The target was a response regulator from Acaryochloridaceae, possibly a single domain of it. Its binding site lay across helices and an adjoining loop, with exposed hydrophobic side chains bordered by charged ones. Every structure and binding outcome described here was computed rather than measured.

Target sequence: METDPIDILLVEDNPGDVFLITRMLEESSLSYTLHRVDNGKSATDFLRNLRSYEQAPFPQLILLDLNLPIMNGKEVLADIKTDQKLKHIPVIVLSTSNAPEDIEESYRLKADYYVTKPSSFHEFAGKAQDIQDFWLQWQGRN

Starting minibinder, 64 residues: HLSKKEQVIKYGEELFEKYKKTPRYAKFIKAAIKLMRTSDDNPDLIKYLREQLEDFEKYIKENQ

Co-folded model of the target and the binder:
Amino acid sequence: METDPIDILLVEDNPGDVFLITRMLEESSLSYTLHRVDNGKSATDFLRNLRSYEQAPFPQLILLDLNLPIMNGKEVLADIKTDQKLKHIPVIVLSTSNAPEDIEESYRLKADYYVTKPSSFHEFAGKAQDIQDFWLQWQGRN
Amino acid sequence: HLSKKEQVIKYGEELFEKYKKTPRYAKFIKAAIKLMRTSDDNPDLIKYLREQLEDFEKYIKENQ
């Protein structure tokens, strides 16, 4: 069992969604430290250790809401996936939609996984399991 | 007369007293109360957290 926590970057501007996602992740058995930024520019700075993020750890997993105000989350995803140092970090897209078209679009943009955001407490265990299963499978590939 | 924010906190505290023996439930309720206490008076967030606590209570009652 790994005792070192993984660093997870959450890119999400909605405080209610941050609350639910944070509580949901606590139901996983993963050992992690959650880092949150609330916009695409801060996500870019965090990943490149710029400005106030000079001491930020390199995340092993990114949870990205595509529906960010101001800077489009799709632009953040593209920025990550075209960078030689960042493209190998798994990105899970968080969305309120379960429509097939939205899921397919996320994978066209090179997302590694897609999870609908929890809308209430009863969804936490299932979604935490989904993220944990993805991470363990991702580690088994590497 | 309690503000809407104070009403949500009071409701959360009542839920905590009711369900505190279940660590998973206590953790969720305490986090909701803490978010209410540390946040600006945002009407959308207040309404959202009230709804989350109500959905939580409904779920627990239906599955307990």

From the binder's second helix, Phe28 lay among target Phe19, Arg23, Phe121 and Phe124, while Arg24 formed a salt bridge with target Glu27. From the third helix, Tyr48 and Gln52 hydrogen-bonded to the target backbone at Gly16 and Ser119, respectively. Each mutant was made from and compared with the current lead, initially this starting design.

The first substitution, Ala31Tyr, changed a second-helix residue that rested against target Arg23. It was predicted to diminish binding greatly, and the binder could no longer be placed with confidence. There was probably too little room for a phenol ring where a methyl group had sat.

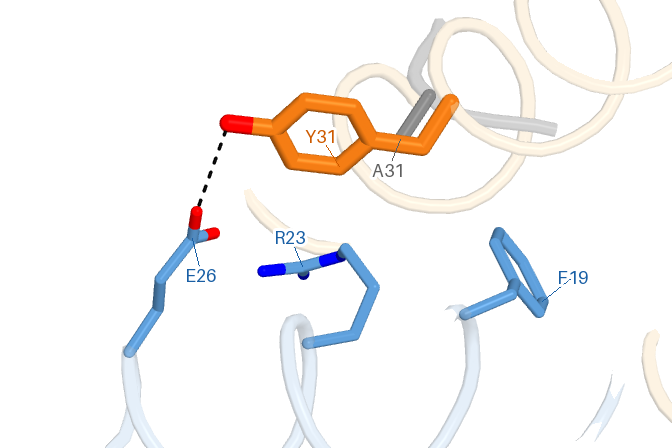
Ala31Tyr is shown with the old side chain in gray, the new one in orange, and target Phe19, Arg23 and Glu26 in blue. The close-ups each come from a single predicted structure, whose polar contacts are dashed; some don't hold up in repeat predictions, and the text doesn't count them.

Leu45Val shortened a third-helix side chain that only grazed target Gly16. The modelled interface deteriorated. Valine made no consistent target contact, and packing was lost between binder Arg24 and target Glu27 and between binder Leu49 and target Phe19. The leucine may have helped seat the helix, a conformation that β-branched valine also favors less.

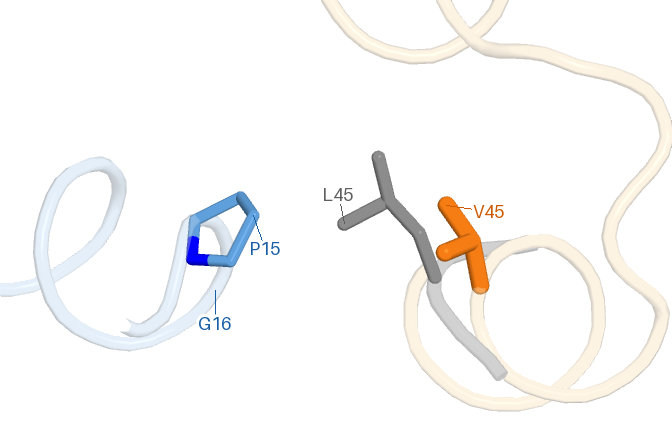
Leu45Val is shown with target Pro15 and Gly16.

Farther along that helix, Phe56Asp replaced a ring that leaned on target Phe121. By the model, this mutant was far less likely to bind. No reliable arrangement of the complex emerged, plausibly because a carboxylate is costly to strip of water and makes a poor cover for an aromatic ring.

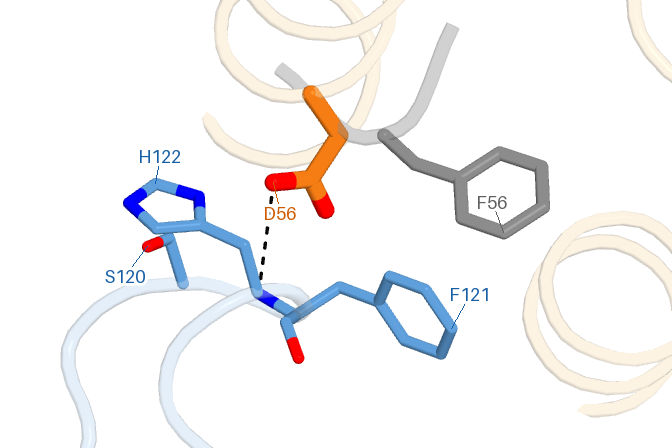
Phe56Asp appears with target Ser120, Phe121 and His122.

Phe56Leu put an aliphatic side chain in place of the same ring beside target Phe121. It was predicted to boost binding and became the current lead. Leucine kept that contact, while binder Phe28 gained target Leu20 and binder Leu45 reached target Pro15, although binder Arg24 stopped packing against target Glu27. A smaller hydrophobic group may have let the helices settle more comfortably.

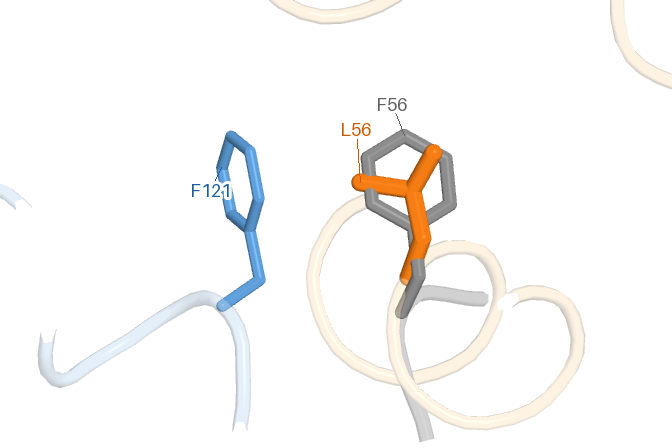
Phe56Leu is shown beside target Phe121.

In the second helix, Ala32Leu enlarged a residue touching target Phe19. Predicted binding was essentially unchanged, so alanine stayed. Leucine met the same ring and found no new partner, suggesting that its extra bulk was tolerated but had little to do.

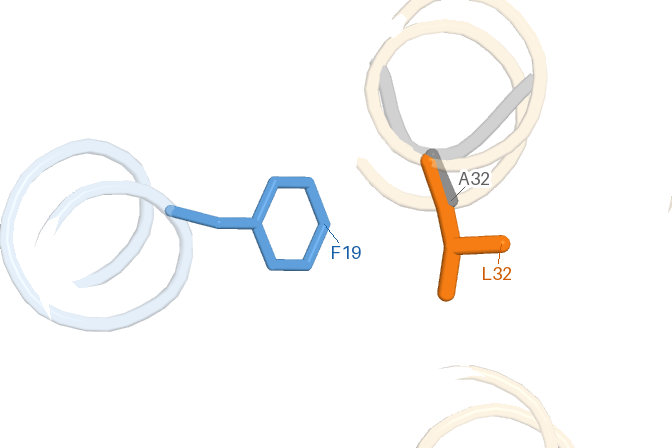
Ala32Leu is shown beside target Phe19.

Phe28Val changed the second-helix residue that now contacted target Phe19, Leu20, Arg23, Phe121 and Phe124. The mutant was predicted to bind much more weakly, and its position on the target became uncertain. Valine was presumably too short to span the patch that the ring had covered.

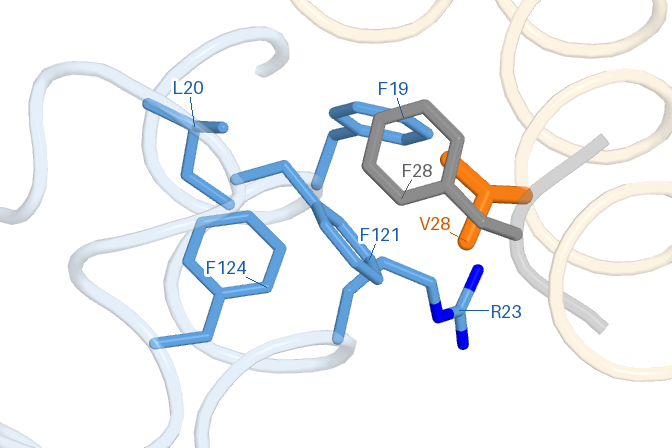
Phe28Val appears among target Phe19, Leu20, Arg23, Phe121 and Phe124.

Leu56Val trimmed the third-helix side chain facing target Phe121. This substitution was predicted to impair binding. Valine still touched the ring, so any explanation lay in finer details, perhaps its shorter reach or lower helix propensity in this background.

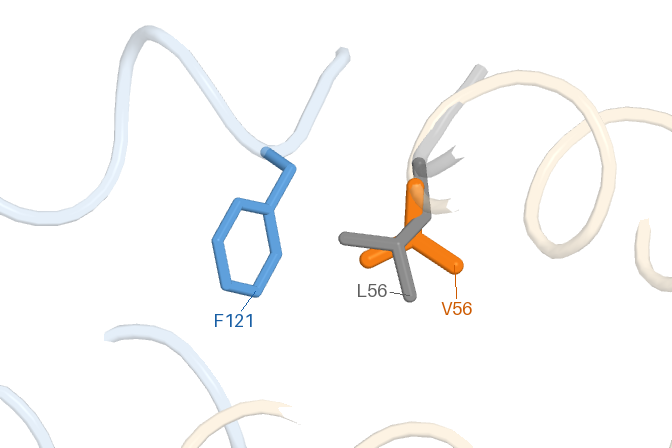
Leu56Val is shown with target Phe121.

Ala31Tyr was then made in the Leu56 background, again replacing the methyl group next to target Arg23. The modelled interface deteriorated sharply. This time tyrosine could be seen against target Phe19 and Arg23, but binder Leu45 lost target Pro15. The large ring may have made its own contacts at the expense of the overall fit.

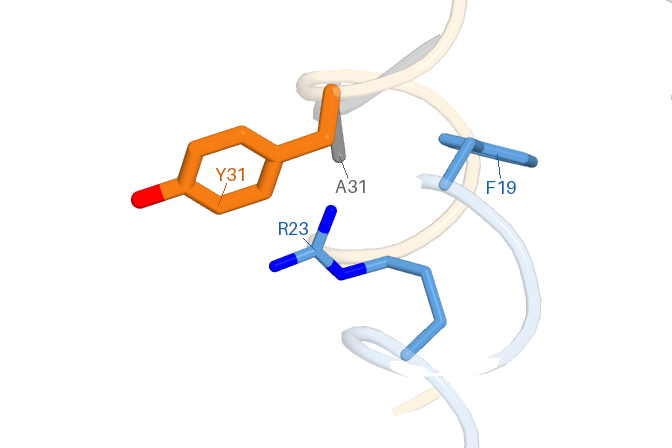
Ala31Tyr is shown with target Phe19 and Arg23.

Glu54Lys reversed the charge of a third-helix residue that had no persistent contact with the target. The mutant was predicted to bind more tightly and was carried forward as the current lead. Lysine had no regular partner on the target either, and binder Phe28 lost target Leu20, so the contacts did not explain the gain. Longer-range electrostatics or an effect within the binder was possible.

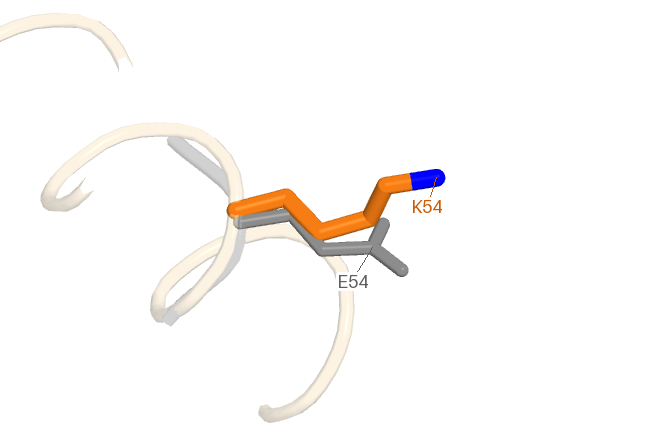
Glu54Lys is shown with no target residue close enough to draw.

Leu56Ile exchanged the leucine against target Phe121 for its isomer. By the model, binding became far less likely. Isoleucine retained the contact, binder Phe28 regained target Leu20 and binder Tyr48 recovered its hydrogen bond to the target Gly16 backbone, while binder Leu45 lost target Pro15. Branching near the backbone may have shifted the helix, though the size of the penalty was not evident from these contacts.

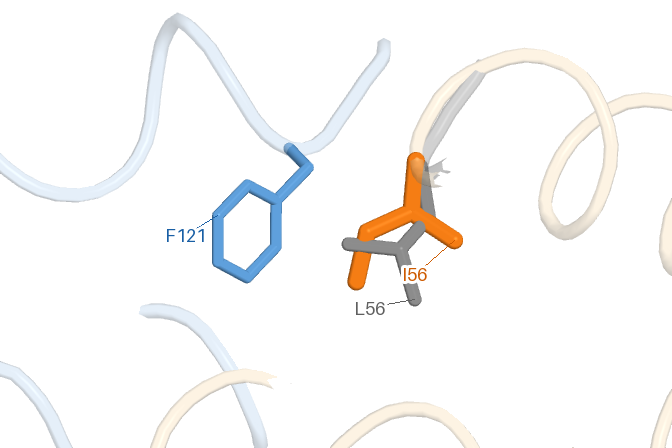
Leu56Ile appears beside target Phe121.

Tyr48Phe removed the hydroxyl from a third-helix ring lying over target Gly16 and Leu20. The modelled interface improved, making this the current lead. Phenylalanine kept the same packing, although binder Asp55 lost a hydrogen bond to the target Phe121 backbone. The hydroxyl had lacked a steady hydrogen bond to the target in the preceding lead, so removing it may have made the ring easier to bury.

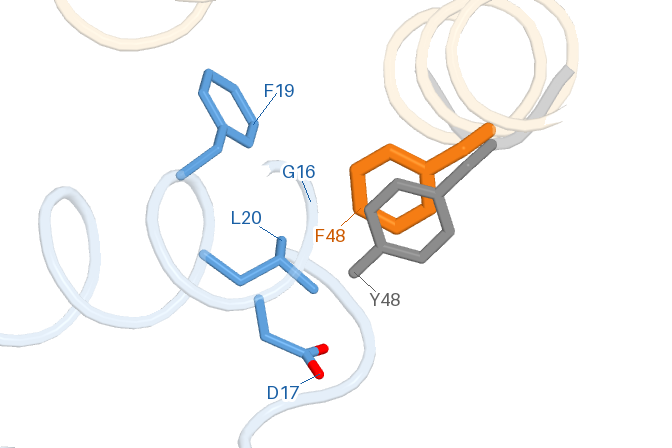
Tyr48Phe is shown with target Gly16, Asp17, Phe19 and Leu20.

At the neighboring position, Leu49Val shortened a side chain in contact with target Phe19. Predicted binding held about level, and the substitution was not kept. Valine no longer reached the target consistently, but binder Phe28, Ala32 and Leu35 probably covered that ring well enough without it.

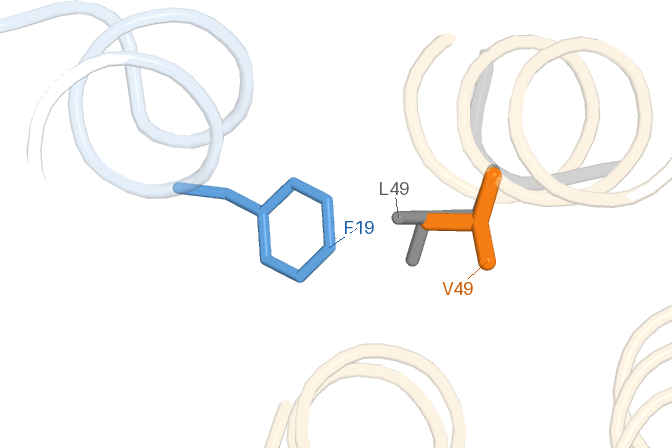
Leu49Val is shown with target Phe19.

Lys27Ser altered a second-helix residue that merely brushed target Arg23 and Glu26. The mutant was about as likely to bind, by the model, and lysine remained. Serine formed a hydrogen bond to target Glu26, which may have been worth little more than the bonds to water it replaced.

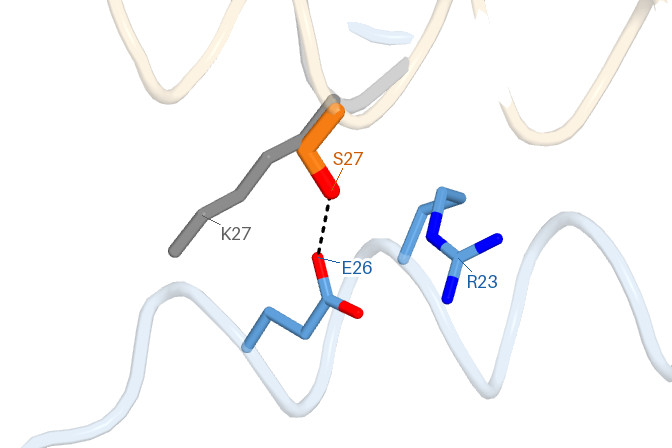
Lys27Ser appears with target Arg23 and Glu26.

Leu56Val, opposite target Phe121, was next made with Lys54 and Phe48 present in the binder. It was predicted to leave binding much the same, so leucine stayed. Valine again touched target Phe121, and binder Arg24 regained its packing against target Glu27. That may have offset the earlier penalty, suggesting that the cost of valine depended on the surrounding sequence.

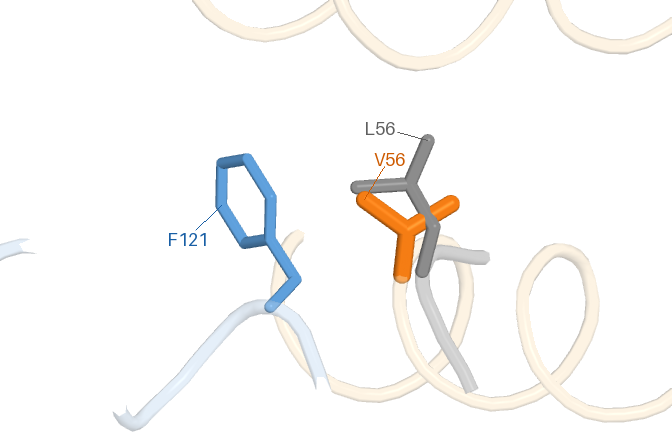
Leu56Val appears beside target Phe121.

Lys27Gly removed the side chain that skimmed target Arg23 and Glu26. The modelled interface was neither clearly better nor worse, and the current lead stood. The glycine backbone hydrogen-bonded to target Arg23. Together with the serine mutant, this suggested that little depended on the lysine side chain.

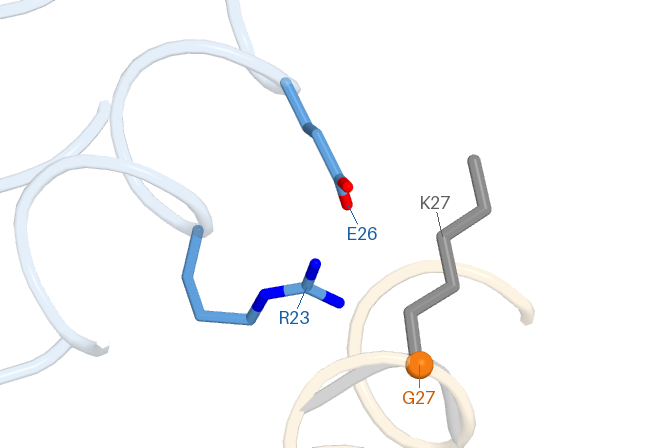
Lys27Gly is shown with target Arg23 and Glu26.

Leu56Tyr placed an aromatic ring where leucine met target Phe121. This mutant was predicted to bind more weakly. Tyrosine held the contact and binder Lys27 gained a salt bridge to target Glu26, but binder Arg24 and Tyr25 came away from target Phe121, and binder Leu49 from target Phe19. The larger side chain probably displaced its neighbors from the hydrophobic patch.

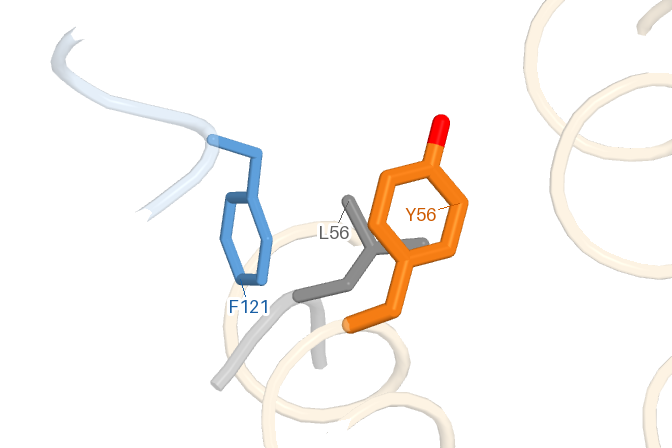
Leu56Tyr is shown beside target Phe121.

Arg24Glu reversed the charge of the second-helix residue that paired with target Glu27 and lay against target Phe121. The substitution was predicted to diminish binding. Glutamate still touched the ring, but the salt bridge was gone, and a negative charge near target Glu27 was probably unfavorable.

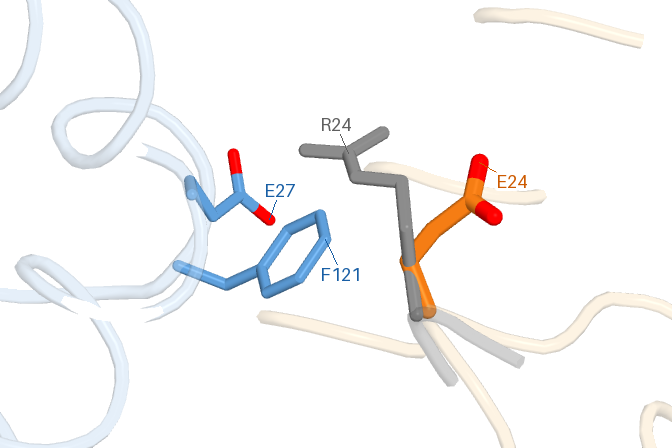
Arg24Glu is shown with target Glu27 and Phe121.

The best design overall combined Phe56Leu, Glu54Lys and Tyr48Phe. It had a confidently modelled interface and was predicted to bind much more tightly than the starting design.

Final sequence: HLSKKEQVIKYGEELFEKYKKTPRYAKFIKAAIKLMRTSDDNPDLIKFLREQLKDLEKYIKENQ

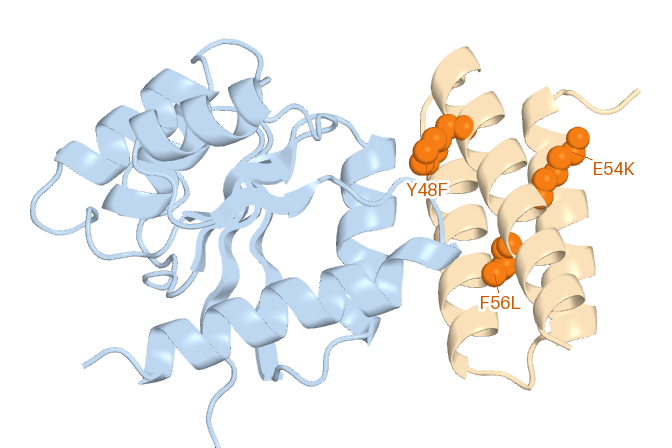
The whole final complex is shown with the target in pale blue, the binder in pale orange, and the side chains that differ from the start as orange spheres.

The predictions favored a closely fitted hydrophobic face over target Phe19, Leu20, Phe121 and Phe124. On the binder, that meant a large ring at position 28 to span the patch, phenylalanine over tyrosine at 48, and leucine at 56. Shape appeared to matter as well as hydrophobicity at 56: phenylalanine and tyrosine did less well, valine was at best neutral, and isoleucine and aspartate were strongly disfavored. Binder Tyr25, Leu35, Gln52 and Tyr59 also lined the interface, but were never varied.

Around that face, the predictions favored a small residue at 31, leucine over valine at 45, and a positive charge at 24 to meet target Glu27. Lysine was preferred to glutamate at 54 despite lacking a steady contact, whereas positions 27, 32 and 49 tolerated the substitutions tried without benefit. The changes to avoid, by the model, were shrinking Phe28, crowding position 31 with a ring, and placing an acidic side chain at 24 or 56.